# A nanobody against NapD, edit by edit

The surface this nanobody covers on NapD, a chaperone from Burkholderiales, is made of a helix face, a neighbouring glutamine-bearing loop and the ends of nearby strands. It mixes aliphatic side chains, exposed backbone and several carboxylates.

Target: MSSSGALLQCTQKTIESNALNISSAIVYAKSDREPDLREQLLQVQGVEVHASTEDGKIIVTIEAENDRDAIDTYEAIGRLDGVLNVAMIFQQTESHPDQELVKCK

Starting nanobody: EVQLVESGGGLVQPGRSLTLSCAASGFPFFLFAMGWYRQAPGKQRELVAAIRNRRPTYADSVKGRFTISRDNAKNSIYLQMNSLRPEDTALYYCARFIKKGRGYEVNVWGQGTQVTVSS

In silico complex, binder last:
Amino acid sequence: MSSSGALLQCTQKTIESNALNISSAIVYAKSDREPDLREQLLQVQGVEVHASTEDGKIIVTIEAENDRDAIDTYEAIGRLDGVLNVAMIFQQTESHPDQELVKCK
Amino acid sequence: EVQLVESGGGLVQPGRSLTLSCAASGFPFFLFAMGWYRQAPGKQRELVAAIRNRRPTYADSVKGRFTISRDNAKNSIYLQMNSLRPEDTALYYCARFIKKGRGYEVNVWGQGTQVTVSS
């Protein structure tokens, strides 16, 4: 399941099966830096750019194997030159000892 | 300034092991996939192994013998090469990928480190 964001709390629990950590965020950019930042974000592994607004907000999703990789990605985006802040809109971070991938459907 | 510096190459006998290292600098290391390529004389440069975050992938010819790893604290990737064969003889390059569409392409190369497997 390569990135469909699907769904499941599965019984193959021990694998923190975290190709399914999917987060959405707003990257707040300095207005004169937004075009360059959008281009940079398009190059970043696991990051998709969905939209930008007139006022320098860049809407992204971040796909990571686990919560730590997702957090590390957020922090690294926040350190890019021209980024004022990164704010999470949504995060799905299900990894359960009582659930896992195949049976979850 | 983006730099990739490989080390660890050398002359080894068949069946032995080597570890290659690549030290990266000048960019936010964790945000980029990294990999190892190799080029034997008269052949095209070919992918050996790549690592996205912590997920490795390997060329079929090295699977089970080579292991790529990364240490984000040291801004480095490694290639552990076991059970070396004469056909592994090549100049080995560290590479940084950028995402482009749904694929990846190399946009920075190291200078390479020579691995020679010979009796």

All structures and binding effects here are computed, and none is an experimental measurement. Residues are numbered sequentially along each chain, not by an antibody scheme. Each mutant edits the incumbent, meaning the best binder so far.

## 1. R55->K

No effect on affinity is expected from R55->K. The binder's R55, in CDR2, forms a salt bridge with target E65. Lysine still lies against E65 but loses the bridge, while a shift in pose brings binder N53 against target D69. Loss and gain may cancel, and the starting design remains the incumbent.

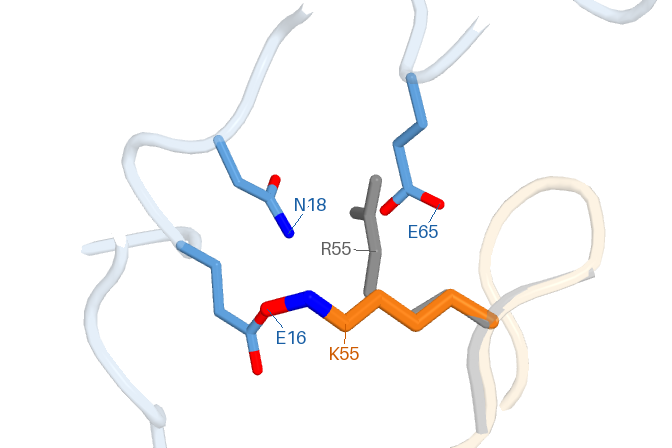
R55->K near target N18 and E65, with the old binder laid onto the new pose, the old side chain gray, the new one orange and target residues blue. The close-ups each come from a single predicted structure, whose polar contacts are dashed; a bond that most other predictions lack is treated as absent in the text.

## 2. L31->D

The binder bearing L31->D is predicted to fall far short of the incumbent. This CDR1 leucine nestles among target V44, T73, A76, I77 and L80, and makes a main-chain hydrogen bond with the backbone of target Q45. The mutant cannot be placed reliably, but burying a carboxylate in so greasy a patch would presumably be costly. Leucine stays.

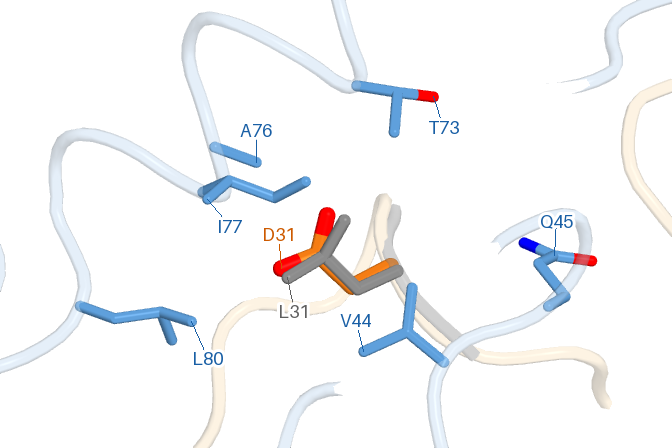
L31->D laid onto the earlier design's pose, among target V44, Q45, T73, A76, I77 and L80.

## 3. K99->I

The predicted effect of K99->I is much weaker binding. From CDR3, K99 hydrogen-bonds to the backbone of target L42 and V47, rests on Q43 and V44, and pairs with the E48 carboxylate. Its own backbone bonds to that of target Q43. The mutant has no trustworthy pose, though the missing ammonium group is the obvious suspect. Lysine is kept.

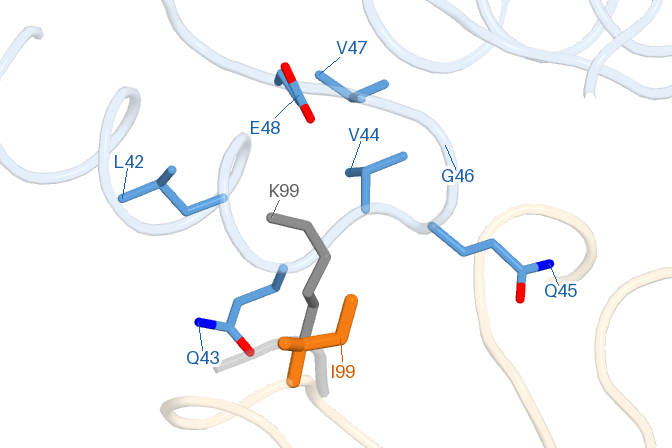
K99->I beside the target stretch from L42 to E48.

## 4. F30->G

The expected effect of F30->G on affinity is negligible. The CDR1 ring lies across target D69, D72 and T73. Glycine gives up that packing but keeps the backbone hydrogen bond to target Q45, and the binder resettles with its N53 against target D69. The ring seems to earn little on this acidic surface. The incumbent is unchanged.

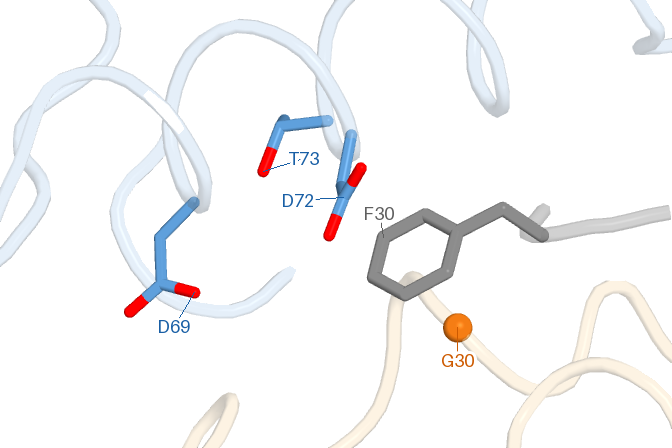
F30->G opposite target D69, D72 and T73.

## 5. N53->F

The binder bearing N53->F outperforms the incumbent in the prediction. In CDR2, asparagine hydrogen-bonds to target Q45 through both backbone and side chain. Phenylalanine keeps the backbone bond and, in an adjusted pose, lays its ring against target Q45 and D69. That packing is apparently worth more than the polar bond it replaces. The edit is carried forward.

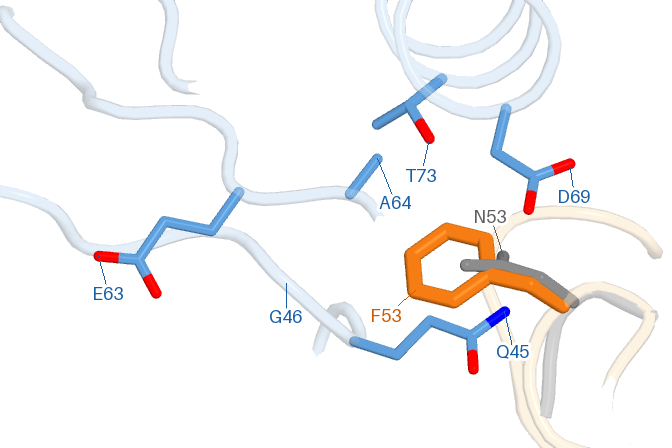
N53->F near target Q45, G46, A64 and D69, with the old binder laid onto the new pose.

## 6. F30->V

Binding is predicted to get much stronger with F30->V. The pose moves, and valine keeps the backbone bond to target Q45 and the contact with D72, while letting go of D69 and T73. These contacts alone do not explain the gain. A compact, branched residue might steady CDR1 as neither ring nor glycine does, although glycine was tried before the binder had F53. V30 joins the incumbent.

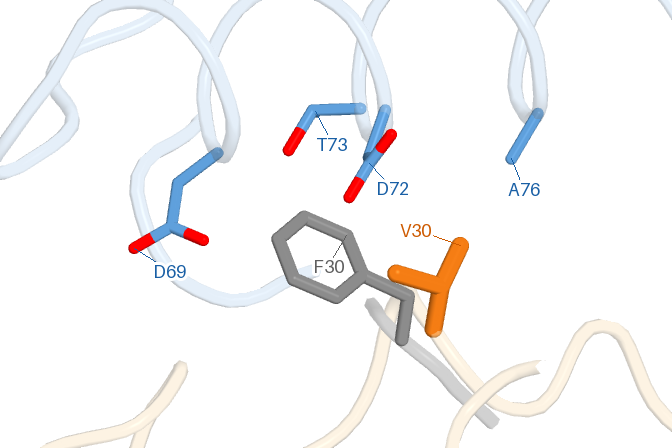
F30->V beside target D69, D72, T73 and A76.

## 7. R55->K

On this background, R55->K again has no expected effect on affinity. The salt bridge to target E65 gives way to simple packing, and binder P28 slips off target L80 as the pose changes. The bridge appears to contribute little, perhaps because water competes for both charges. Arginine is retained.

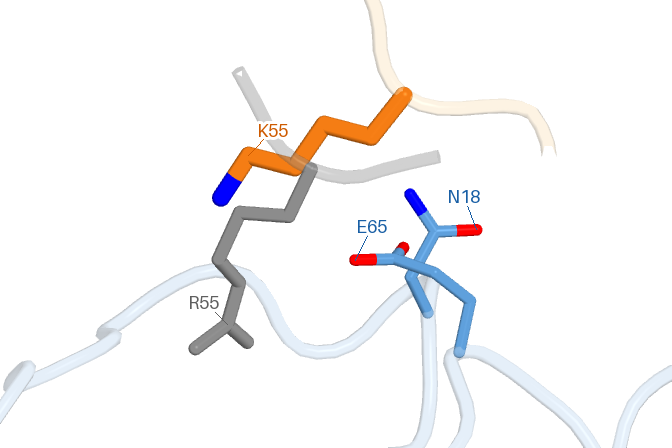
R55->K next to target N18 and E65.

## 8. I98->R

The binder bearing I98->R is modelled as underperforming the incumbent. Either side chain at this CDR3 position leans on target Q43, but the pose differs. Binder F53 now reaches target E65, while binder K99 loses its hydrogen bond to the backbone of target L42. A second positive charge may unsettle the lysine next door, and the edit is dropped.

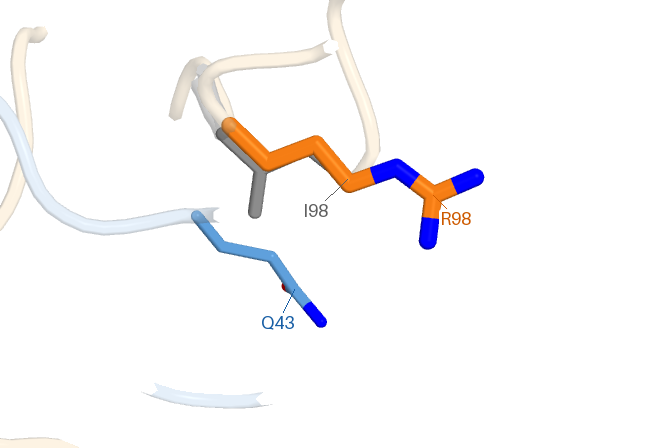
I98->R against target Q43.

## 9. K99->I

In the binder now carrying V30 and F53, the expected effect of K99->I is far weaker binding. This time there is a pose to inspect. Isoleucine preserves the main-chain bond with target Q43 and touches Q43 and Q45, but the bonds to target L42 and V47 and the bridge to E48 vanish. Packing evidently cannot replace the charged tip, so K99 stays.

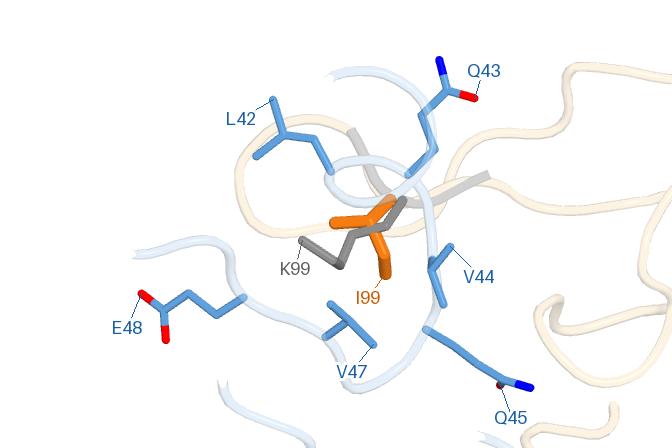
K99->I with target L42, Q43, V44, Q45, V47 and E48.

## 10. R52->K

No real change in affinity is expected from R52->K. Arginine and lysine alike only graze target Q45 from this CDR2 position, so there is little to disturb. Binder L31 loses its contact with target I77, seemingly without cost. The incumbent stands.

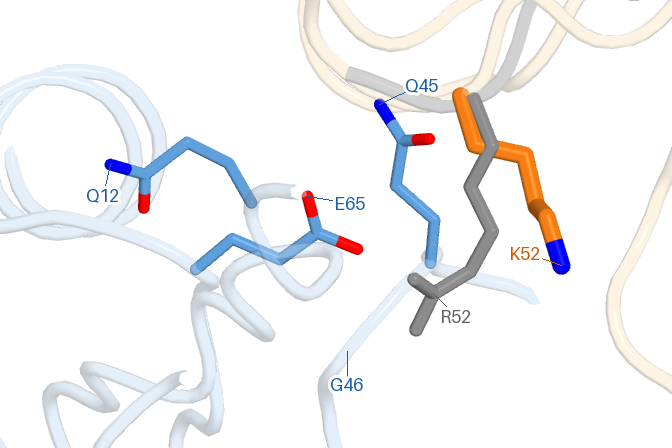
R52->K in the vicinity of target Q45, G46 and E65.

## 11. L31->S

The binder bearing L31->S trails the incumbent by a wide computed margin. No dependable pose emerges, but serine is too short and polar to cover the patch around target V44, A76 and L80 as leucine does. Since serine is neutral, the trouble with aspartate probably went beyond charge. Leucine remains.

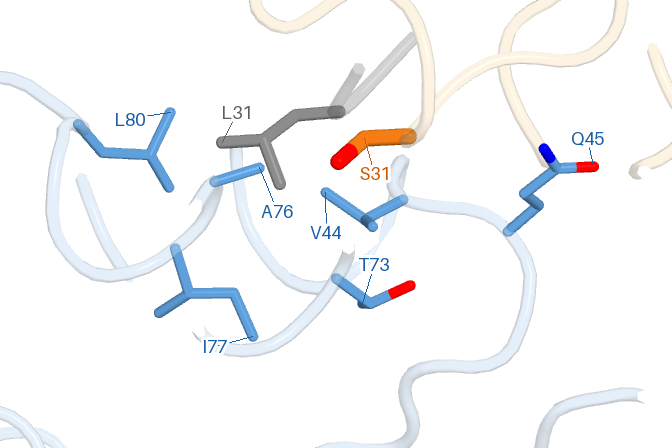
L31->S among target V44, Q45, T73, A76, I77 and L80.

## 12. F53->I

Binding is expected to get much weaker with F53->I. In the incumbent, the ring spans target Q45, G46, A64 and D69. Isoleucine reaches only D69 and loses the backbone bond to Q45. As the pose moves, binder V30 leaves target D72, binder L31 leaves target I77, and binder K99 loses its bond to target L42. The flat ring may help seat the whole interface, and it is kept.

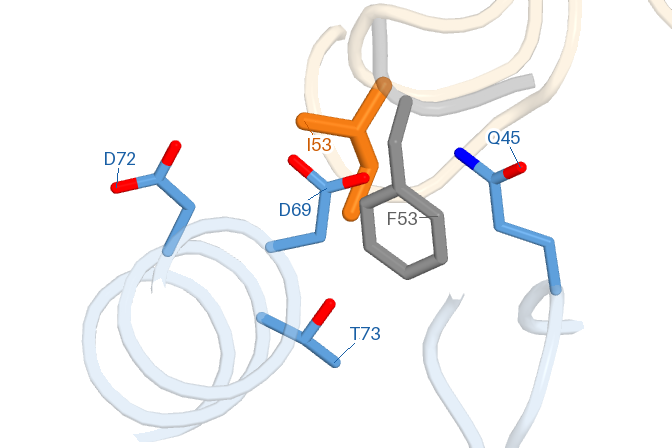
F53->I near target Q45, D69, D72 and T73, with the old binder laid onto the new pose.

## 13. F53->R

The predicted effect of F53->R on affinity is detrimental. Arginine still covers target A64 and D69, and it hydrogen-bonds to target T73 and the backbone of Q45 and E63. However, the ring's packing on target Q45 and G46 is gone, and binder V30 is drawn off target D72. Arginine's length and planar tip may explain why it suffers less than isoleucine. F53 stays.

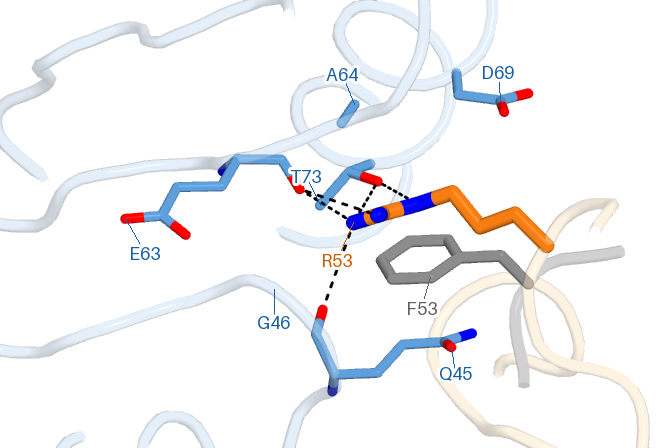
F53->R surrounded by target Q45, G46, E63, A64, D69 and T73.

## 14. R54->E

The binder bearing R54->E is predicted to do far worse than the incumbent. Here the CDR2 arginine bridges to target D69 while lying against the like-charged target R68. Glutamate pairs with R68 instead, but the binder shifts, and its F53 loses both the backbone bond to target Q45 and the contact with A64. The new pair probably cannot repay these losses, particularly on a mostly acidic surface. R54 is retained.

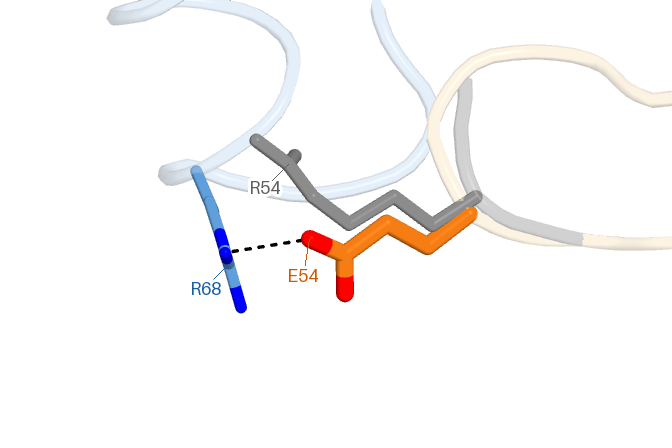
R54->E beside target R68, with the old binder laid onto the new pose.

## 15. P28->E

The modelled effect of P28->E is stronger binding. The CDR1 proline rests on target L80. In a shifted pose, glutamate lies along target A76 and R79 and forms a salt bridge with that arginine. The charge pair plausibly accounts for the gain, and here it comes without disrupting the binder's other contacts. E28 is carried forward.

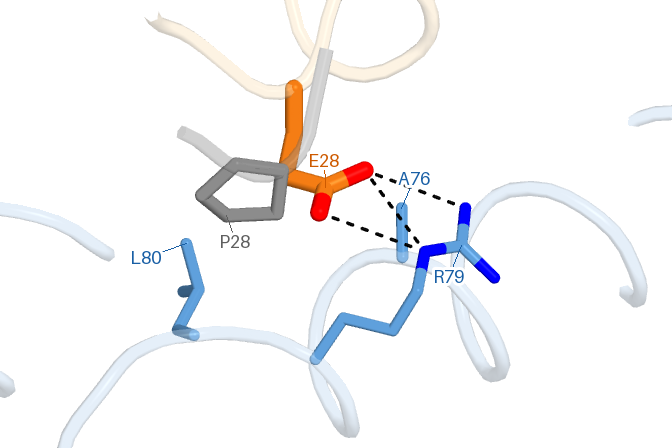
P28->E with target A76, R79 and L80.

## 16. L31->T

The computed effect of L31->T on affinity is severely detrimental. Threonine holds the main-chain bond with target Q45 and still touches V44, but in the altered pose it no longer reaches target T73, A76 or L80. This suggests that the backbone bond is not enough without a hydrophobic side chain spanning loop and helix. The edit is discarded.

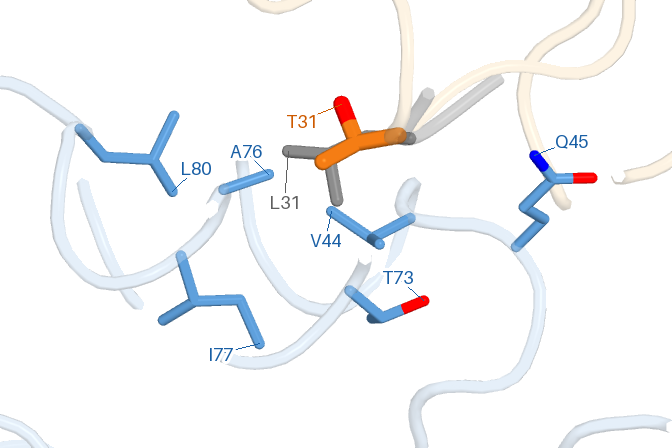
L31->T facing target V44, Q45, T73, A76, I77 and L80.

## The resulting design

The best design carries P28->E/F30->V/N53->F. It has a confidently modelled interface and is predicted to bind far better than the start.

Final nanobody: EVQLVESGGGLVQPGRSLTLSCAASGFEFVLFAMGWYRQAPGKQRELVAAIRFRRPTYADSVKGRFTISRDNAKNSIYLQMNSLRPEDTALYYCARFIKKGRGYEVNVWGQGTQVTVSS

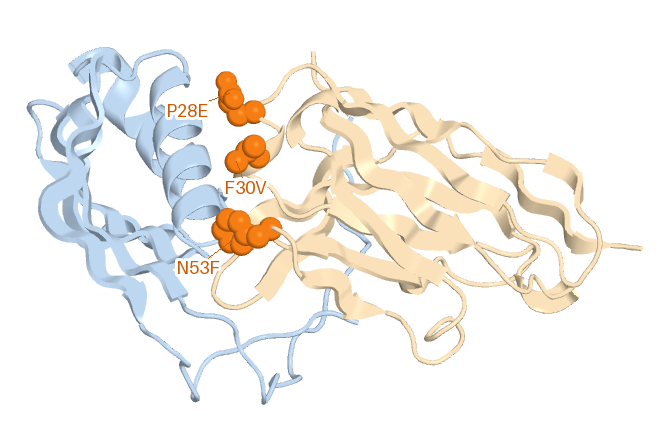
The whole final complex, with NapD pale blue, the nanobody pale orange and the side chains changed by P28->E/F30->V/N53->F as orange spheres.

## What NapD wants from a binder

The predictions favor a binder that grips the target around Q45 with backbone hydrogen bonds, supplied here by binder V30, L31, A33 and F53. The main anchoring side chains are at binder positions 31, 53 and 99. Position 31 wants leucine for the hydrophobic patch at target V44, A76 and L80. Position 53 does best with an aromatic ring across target Q45, G46, A64 and D69. Position 99 wants lysine, to meet target E48 and the backbone of L42 and V47.

Around these anchors, the models prefer valine at binder position 30 and glutamate at 28, facing target R79. Arginine and lysine serve about equally at binder positions 52 and 55.

The binder edits predicted to hurt are a small polar or acidic residue at 31, isoleucine at 99, isoleucine or arginine in place of the ring at 53, arginine at 98, and charge reversal at 54. On this surface, a new hydrogen bond or salt bridge seems a poor trade whenever it costs an anchor its contacts.